The target is a receptor-transporting protein 2-like protein from Percomorphaceae, a large group of spiny-rayed fishes; the sequence shown may be one domain of it. The binder is a nanobody. Interfaces and verdicts alike come from computation, not from binding measured in a laboratory.

Target sequence: MAQARWSSIFGSKAAELPEEDTWNLEFDDTIVPKNPAAGWKEYIKKANGRFACTTCRRQWPSNKVMVIFHMKLEDGTGTVKVRRCRQSCNRCSEAAMVIPNIEDPTLNALMDTLIGKIRIKCYNEDQGEGHRRYFQDYEVHNPHEPSNCEGCRLGICNQNQNV

Starting nanobody sequence: EVQLVESGGGLVQPGGSLRLSCVGSGRTFRYLRTGWYRQAPGQEPEFLARISYRGTTEYADSVKGRFTISRDLAKSTVYLQMDYLKPEDTAVYYCNAELLKLGFSAWGQGTQVTVSS

Predicted structure:
Amino acid sequence: MAQARWSSIFGSKAAELPEEDTWNLEFDDTIVPKNPAAGWKEYIKKANGRFACTTCRRQWPSNKVMVIFHMKLEDGTGTVKVRRCRQSCNRCSEAAMVIPNIEDPTLNALMDTLIGKIRIKCYNEDQGEGHRRYFQDYEVHNPHEPSNCEGCRLGICNQNQNV
Amino acid sequence: EVQLVESGGGLVQPGGSLRLSCVGSGRTFRYLRTGWYRQAPGQEPEFLARISYRGTTEYADSVKGRFTISRDLAKSTVYLQMDYLKPEDTAVYYCNAELLKLGFSAWGQGTQVTVSS
Repeated sequence: MAQARWSSIFGSKAAELPEEDTWNLEFDDTIVPKNPAAGWKEYIKKANGRFACTTCRRQWPSNKVMVIFHMKLEDGTGTVKVRRCRQSCNRCSEAAMVIPNIEDPTLNALMDTLIGKIRIKCYNEDQGEGHRRYFQDYEVHNPHEPSNCEGCRLGICNQNQNV
Repeated sequence: EVQLVESGGGLVQPGGSLRLSCVGSGRTFRYLRTGWYRQAPGQEPEFLARISYRGTTEYADSVKGRFTISRDLAKSTVYLQMDYLKPEDTAVYYCNAELLKLGFSAWGQGTQVTVSS
């Protein structure tokens, strides 16, 4: 299952954080971008991914897969809530919004970046280093349709990081 | 990769004091559990003190009350203040940093402490 895969990779990467803290990652489609709850920090990242229509089975790549992270460290317990923004097929009228598939190389890079943000936002590490993406944006030959993109509907399609 | 460098060892008379320093490198050093061990010739290594990321300390009974571990995260440095030194404290002192979830452990080269008249 996708959550188990994400949690496993996150847990492996989070092992570098202090021994005394326990970190968990869970999906939560109810978190709202640019409005984290009190005590939560936010990080929004654009990633590469692939979608599959549940109606016509068309697949399409995207370099605008928006991923919202909310993170909190409280009393030695760290929690990451993740919302993967959906898209719908542009060949089907009335197709459902579907959740992205993010392949392991991209997911590992995403988790590396997330751990860096946890260090900055939850552990107060200095921001002396420039931010780097694991992947450069690659060419996507499918036109991006804003009405078929949940990230665009939420107004976050062009954000790589929420300050 | 974490590298550790100890300093502050030397010769001291019984009843004296010394402060050891351990400077760590690498961006993950500040998150590590760090501590001090010592080894006299022909002896097994002995745990002395450790300090967690949040500053929780643990001491071996043999040094409790005489040794104090502390740190300065801004300087990436862990200290061992040693008071009321005795000849049996003579050893090479090692700084250690570890991350048990990864099976990671780093050690310094050691610094000699000699307590004698």

Residues are numbered sequentially along each chain. The target's site is strongly acidic. Helices supply A15, E16, R119 and Y123; loops supply L17, P18, E19, E20, D21, G76, N124, E125 and H131. Greasy patches around P18 and Y123 therefore sit among negative charges, with R119 as a positive exception.

The nanobody meets this site with three loops: CDR1 (here R27 to R33), CDR2 (S52 to R54) and CDR3 (L99 to L102). Each problem below changes two binder residues in the baseline, the best design so far. Mutations are carried forward only if the design outperforms that baseline in silico.

## Design 1: positions 53 and 102

Problem: The mutations are Y to Q at position 53, in CDR2, and L to H at position 102, in CDR3. How does the interface respond?

Solution: Predicted binding is far weaker. In the baseline, Y53 rests against the target's P18 and Y123, and L102 covers A15. With Q53 and H102 the model finds no placement it trusts, so the new contacts can't be read. Both mutations put polar groups where greasy contacts were, which may be the problem.

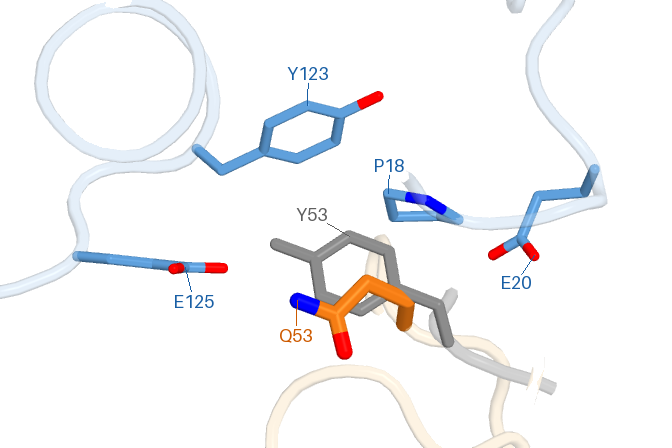
Y to Q at position 53, with target residues P18, E20, Y123 and E125; the old side chain is gray, the new one orange and the target blue. Throughout, dashed lines are the polar contacts of just the one model drawn; a bond that most other predictions lack is treated as absent in the text.

## Design 2: positions 100 and 102

Problem: Two CDR3 leucines change: L to D at position 100 and L to Y at position 102. Can the loop absorb both?

Solution: The pair is predicted to be severely damaging. L100 makes a backbone H-bond to E19 and also touches it with its side chain, while L102 lies on A15. No reliable pose remains for D100 or Y102, so the cause stays open.

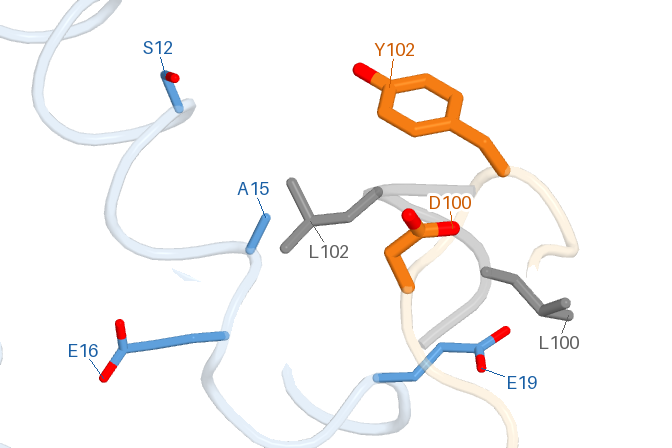
L to D at position 100 and L to Y at position 102, with target residues S12, A15, E16 and E19.

## Design 3: positions 53 and 99

Problem: Y to L at position 53 (CDR2) is combined with L to I at position 99 (CDR3). Is one greasy side chain as good as another?

Solution: Not as a pair: the design underperforms the baseline in silico by a wide margin. Y53 contacts P18 and Y123, and L99 contacts E16, but the mutated complex has no dependable pose. L53 is still greasy but lacks an aromatic ring, a plausible loss beside P18 and Y123.

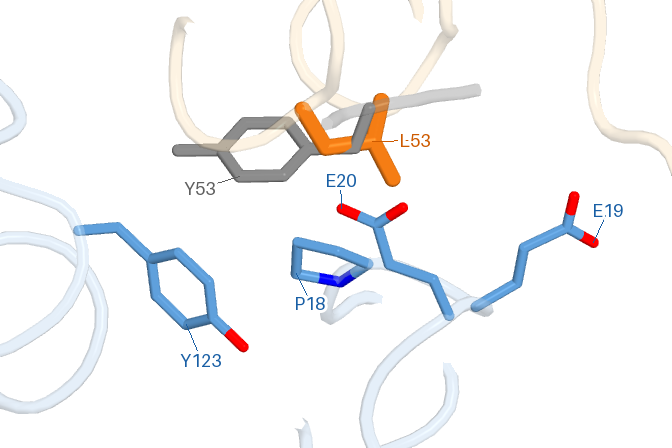
Y to L at position 53, with target residues P18, E19, E20 and Y123.

## Design 4: positions 31 and 53

Problem: Two tyrosines change, Y to G at position 31 in CDR1 and Y to F at position 53 in CDR2. What does the complex make of it?

Solution: The mutations are predicted to destabilize the complex strongly. Y31 touches P18, R119, Y123 and E125 and H-bonds to E125; Y53 touches P18 and Y123. The model can't place the mutant with confidence. G31 has no side chain to replace those contacts, whereas F53 keeps its ring, so G31 is the likelier culprit, though the pair doesn't prove it.

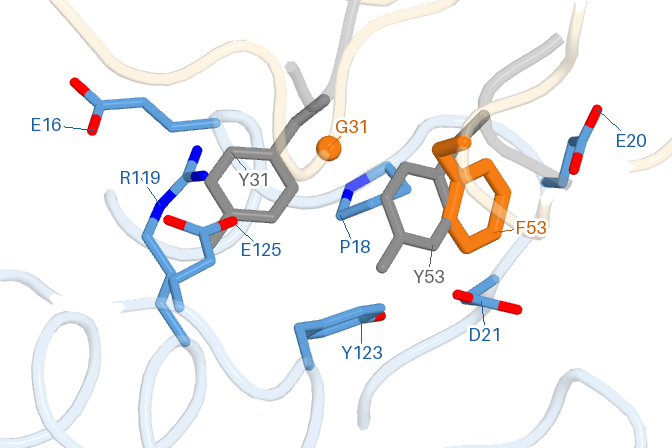
Y to F at position 53 and Y to G at position 31, with target residues E16, P18, E20, D21, R119, Y123 and E125.

## Design 5: positions 31 and 99

Problem: Take Y to L at position 31 (CDR1) with L to I at position 99 (CDR3). Does the interface hold?

Solution: Predicted binding is weaker, though a readable interface survives. L31 still touches P18, R119 and Y123 but loses E125, both the contact and the H-bond. I99 stays against E16, as L99 did, and the binder's R33 gains a salt bridge with E19. The missing aromatic ring at position 31 may outweigh that gain.

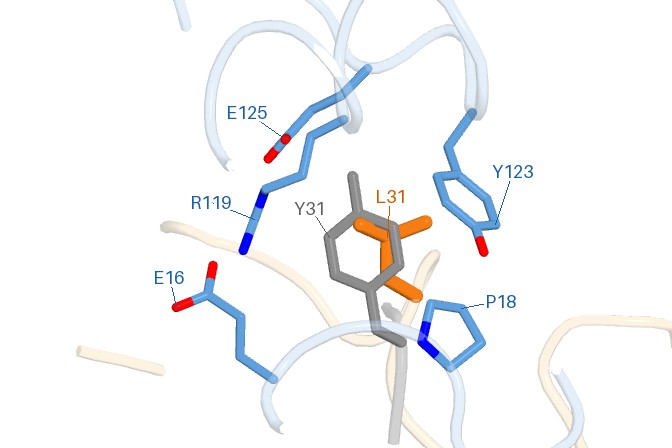
Y to L at position 31, with target residues E16, P18, R119, Y123 and E125.

## Design 6: positions 30 and 100

Problem: R to K at position 30 (CDR1) keeps a positive charge, and L to N at position 100 (CDR3) swaps a greasy side chain for a polar one. What follows?

Solution: This design is predicted to diminish binding. R30 only grazes Y123, N124, E125 and D126, whereas K30 H-bonds to the backbone of Y123. N100 keeps both the backbone H-bond to E19 and the contact with it, and L102 gains contact with E16. Nothing in these contacts explains the decline.

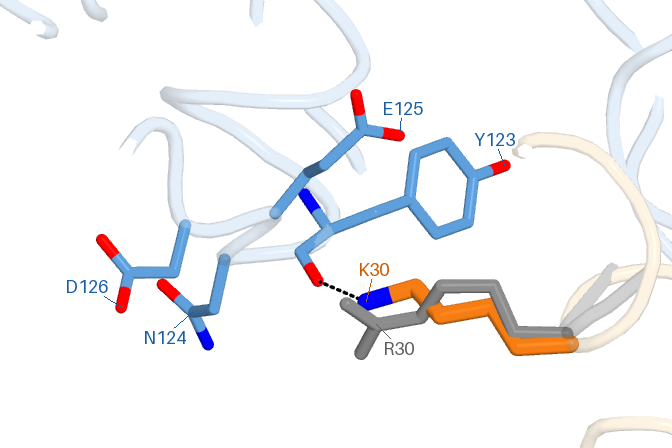
R to K at position 30, with target residues Y123, N124, E125 and D126.

## Design 7: positions 31 and 99

Problem: Y to F at position 31 (CDR1) removes a hydroxyl, and L to N at position 99 (CDR3) adds a polar group. Is the trade worthwhile?

Solution: Yes, predicted binding is stronger, and F31 and N99 enter the baseline. F31 gives up the H-bond to E125 but keeps P18, R119 and Y123 and adds L17. L99 touched E16; N99 instead H-bonds to the backbone of A15. Nearby, R27 gains a backbone H-bond to R119 and R30 touches E125, while S52 loses its H-bond to E20. A ring among greasy neighbours and a polar group with a partner both seem suitable, but their shares can't be separated.

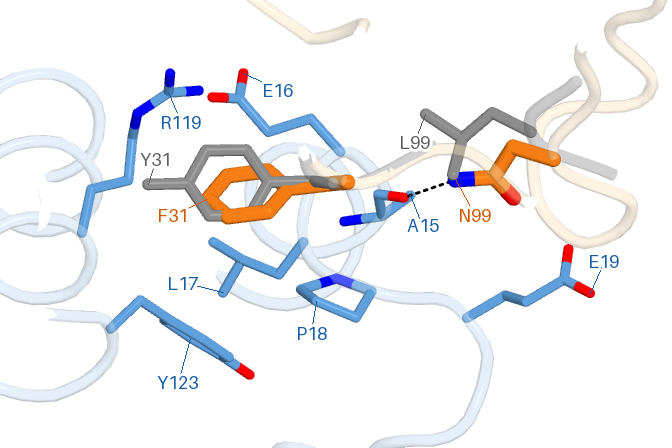
Y to F at position 31 and L to N at position 99, with target residues A15, E16, L17, P18, E19, R119 and Y123.

## Design 8: positions 53 and 100

Problem: On the new baseline, Y to F at position 53 (CDR2) joins L to T at position 100 (CDR3). Which way does the prediction move?

Solution: Hardly at all; the pair is predicted to be tolerated. F53 keeps P18 and Y123 and adds contact and a backbone H-bond to E20. T100 keeps the backbone H-bond to E19 and adds a side-chain one. The preserved ring at position 53 probably helps, but the extra H-bonds bring no predicted gain.

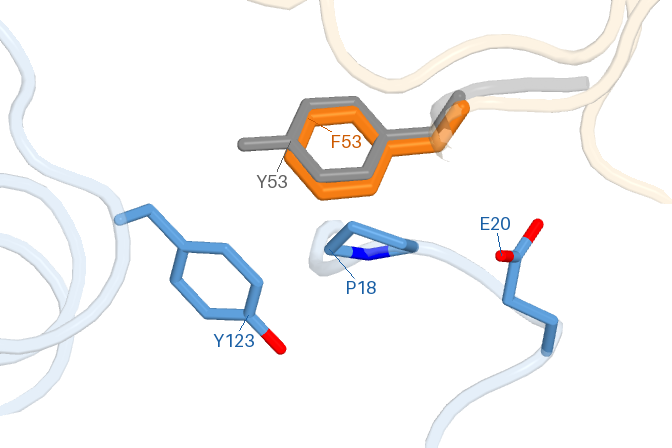
Y to F at position 53, with target residues P18, E20 and Y123.

## Design 9: positions 28 and 99

Problem: The mutations are T to I at position 28 (CDR1) and N to D at position 99 (CDR3). Does the complex accept them?

Solution: They are predicted to be severely damaging. T28 touches E16, and N99 H-bonds to the backbone of A15; neither contact can be traced in the mutant, which lacks a trustworthy pose. D99 brings a negative charge near E16 and E19, so repulsion is a reasonable suspicion.

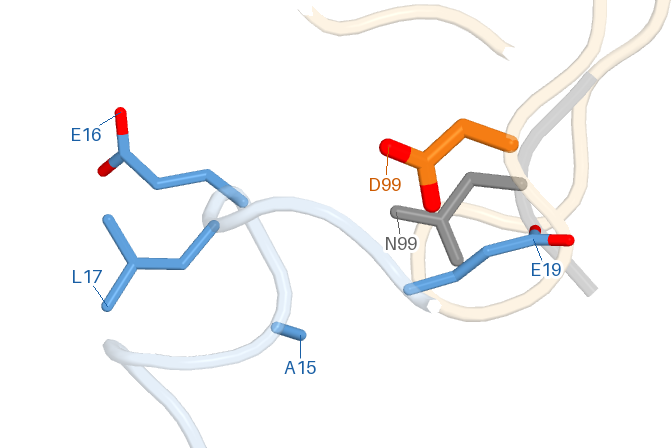
N to D at position 99, with target residues A15, E16, L17 and E19.

## Design 10: positions 30 and 99

Problem: R to Q at position 30 (CDR1) removes a charge, and N to Y at position 99 (CDR3) adds a large ring. What is the effect?

Solution: The design falls far below the baseline in silico. R30 lies against E125 and N99 holds the backbone of A15, but the altered complex settles into no credible pose. Q30 can't offer E125 a positive charge, which may contribute; the effect of Y99 isn't isolated.

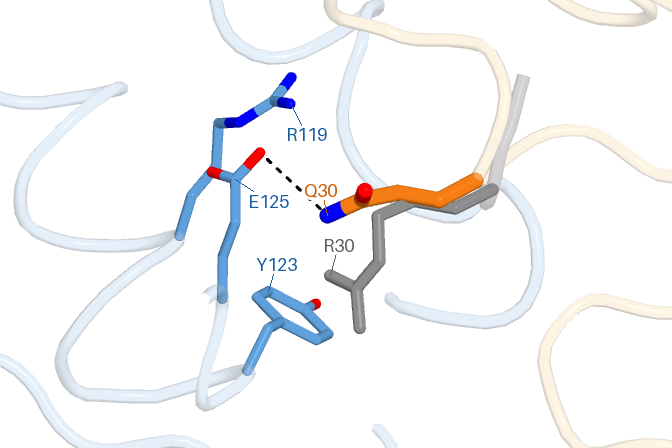
R to Q at position 30, with target residues R119, Y123 and E125.

## Design 11: positions 99 and 100

Problem: Neighbouring CDR3 residues both become aromatic: N to F at position 99 and L to Y at position 100. Does added greasy surface help?

Solution: No, predicted binding is much weaker. F99 touches A15 and E16 but loses N99's H-bond to the backbone of A15. Y100 keeps the backbone H-bond to E19, and S52 gains one to E20. Losing the polar partnership at position 99 is a plausible cost.

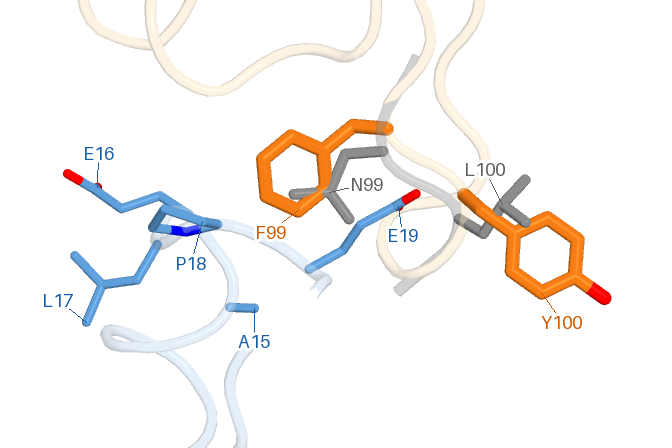
N to F at position 99 and L to Y at position 100, with target residues A15, E16, L17, P18 and E19.

## Design 12: positions 53 and 100

Problem: Y to M at position 53 (CDR2) comes with L to H at position 100 (CDR3). Is contact alone enough?

Solution: Apparently not: the pair is predicted to destabilize the complex greatly. M53 still touches P18 and Y123 and adds a backbone H-bond to E20. H100 keeps its backbone H-bond to E19 and touches that residue, and R54 touches E20, while T28 loses E16. The contact list doesn't account for so large a drop, though M53 does lack an aromatic ring.

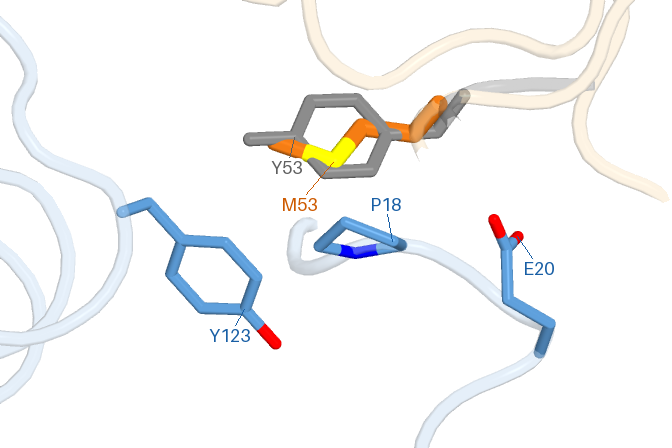
Y to M at position 53, with target residues P18, E20 and Y123.

## Design 13: positions 31 and 54

Problem: F to Q at position 31 (CDR1) is paired with R to H at position 54 (CDR2). Can new H-bonds compensate?

Solution: They don't; the design is predicted to diminish binding sharply. Q31 H-bonds to E125 but keeps only P18 of F31's contacts, losing L17, R119 and Y123. H54 retains the backbone H-bond to E20 and H-bonds to D21, but R54's salt bridge with D21 is gone. S52 regains E20, while R27 loses its backbone H-bond to R119 and T28 its contact with E16. Lost greasy contact at position 31 is one likely factor.

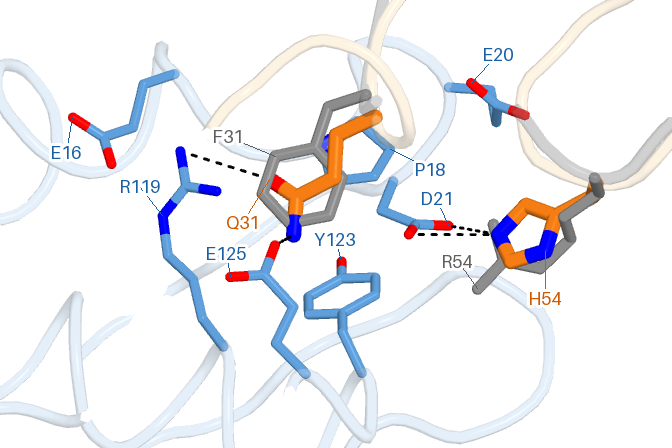
F to Q at position 31 and R to H at position 54, with target residues E16, P18, E20, D21, R119, Y123 and E125.

## Design 14: positions 30 and 54

Problem: R to K at position 30 (CDR1) keeps its charge, while R to T at position 54 (CDR2) loses one. What does the model report?

Solution: Predicted binding is far weaker. K30 still touches E125 and gains a salt bridge with it. T54 keeps the backbone H-bond to E20 and touches that residue but loses the salt bridge with D21, and S52 gains an H-bond to E20. Removing a positive charge beside acidic residues may be the costly step, though the mutations aren't separated.

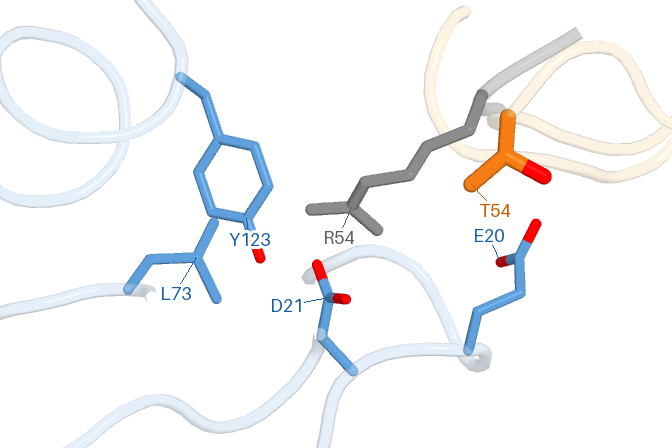
R to T at position 54, with target residues E20, D21, L73 and Y123.

## Design 15: positions 28 and 52

Problem: Two small polar residues change: T to N at position 28 (CDR1) and S to T at position 52 (CDR2). Does such a modest swap matter?

Solution: It is predicted to be advantageous, so N28 and T52 join F31 and N99 in the baseline. T28 touched E16; N28 H-bonds to R119 instead. S52 barely met E20, and T52 H-bonds to it. New polar partners for charged target residues may explain the gain, with the credit shared.

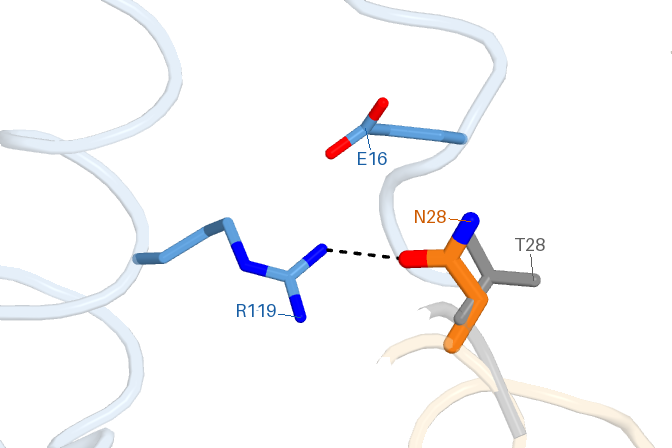
T to N at position 28, with target residues E16 and R119.

## Design 16: positions 52 and 101

Problem: T to S at position 52 (CDR2) accompanies K to R at position 101 (CDR3). Do these close relatives change anything?

Solution: The prediction is essentially level. S52 keeps the H-bond to E20. K101 H-bonds to the backbone of E19 and D21 and touches E19; R101 keeps all this, adds backbone H-bonds to A15, L17 and P18, and touches A15. R54 also gains a salt bridge with E20. Similar chemistry fits the tolerance, but more contacts yield no predicted gain.

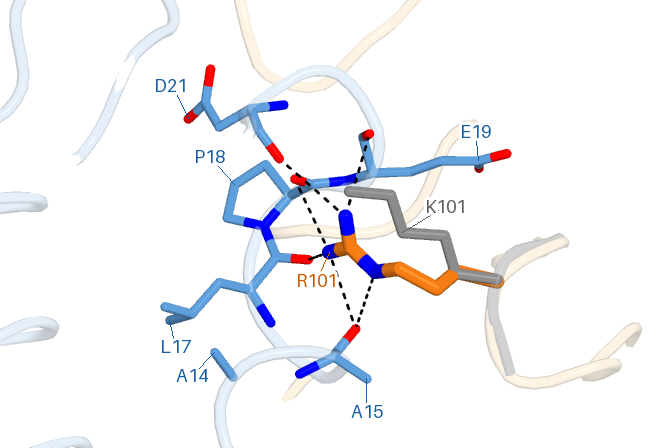
K to R at position 101, with target residues A14, A15, L17, P18, E19 and D21.

## Design 17: positions 53 and 100

Problem: Y to F at position 53 (CDR2) meets L to E at position 100 (CDR3). Does an acid fit here?

Solution: The pair is predicted to be tolerated, with no real change. F53 keeps P18 and Y123 but loses the backbone H-bond to E20. E100 holds the backbone H-bond to E19 despite the like charge nearby. That backbone link, which doesn't rely on the side chain, may help explain the tolerance.

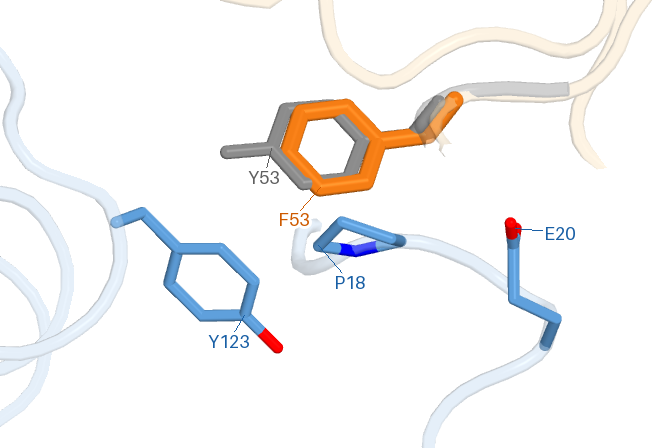
Y to F at position 53, with target residues P18, E20 and Y123.

## Design 18: positions 53 and 101

Problem: Y to F at position 53 (CDR2) is now combined with K to R at position 101 (CDR3). Do they add up to an improvement?

Solution: No, this design and the baseline are predicted to bind about equally well. F53 keeps P18 and Y123 without the backbone H-bond to E20. R101 again reaches the backbone of A15, L17, P18, E19 and D21. The retained ring and positive charge fit this neutral result.

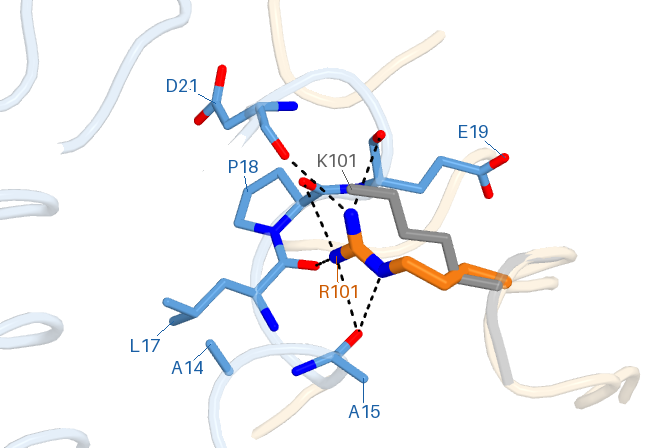
K to R at position 101, with target residues A14, A15, L17, P18, E19 and D21.

## The final design and its lessons

The best design overall carries N28, F31, T52 and N99. It is predicted to bind far better than the start, with moderate confidence in its modelled interface.

Final nanobody sequence: EVQLVESGGGLVQPGGSLRLSCVGSGRNFRFLRTGWYRQAPGQEPEFLARITYRGTTEYADSVKGRFTISRDLAKSTVYLQMDYLKPEDTAVYYCNAENLKLGFSAWGQGTQVTVSS

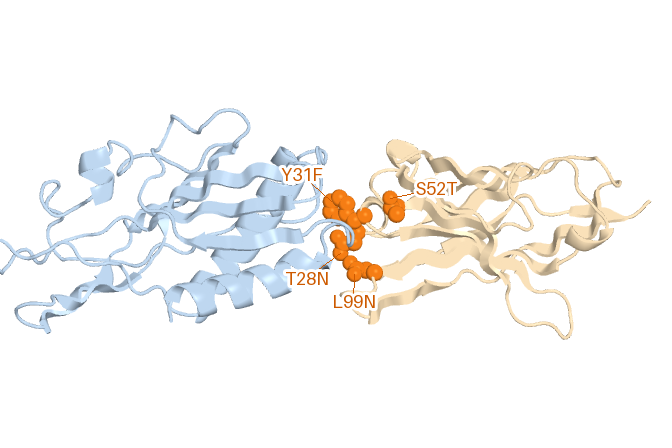
The whole final complex, with the target pale blue, the binder pale orange and the side chains that differ from the start as orange spheres.

The predictions favor a binder that sets aromatic rings on the greasy patches and polar or positive groups around them. At position 53, F is tolerated in place of Y against P18 and Y123, while every design with Q, L or M there fares far worse. Position 31 also favors a ring, F in the best design; G, L and Q all accompany losses.

Position 99 favors N, which H-bonds to the backbone of A15. Designs with I, D, Y or F there all lose, though always alongside another mutation. N28, facing R119, and T52, facing E20, arrive together, so their separate worth is unknown; S52 seems an adequate substitute for T52.

Positive charge suits the acidic rim. R54 is best kept near E20 and D21, K101 can become R, and R30 is safest unchanged, although its replacements were never tested alone. Position 100 is more forgiving: T and E are tolerated, probably because its backbone holds E19, yet D, N, Y and H appear in losing pairs. L102 is best left against A15, since both designs that change it fail in silico, again in pairs.

What to avoid is trading away the rings at positions 31 and 53, removing positive charge near the acids, or judging a design by its number of contacts.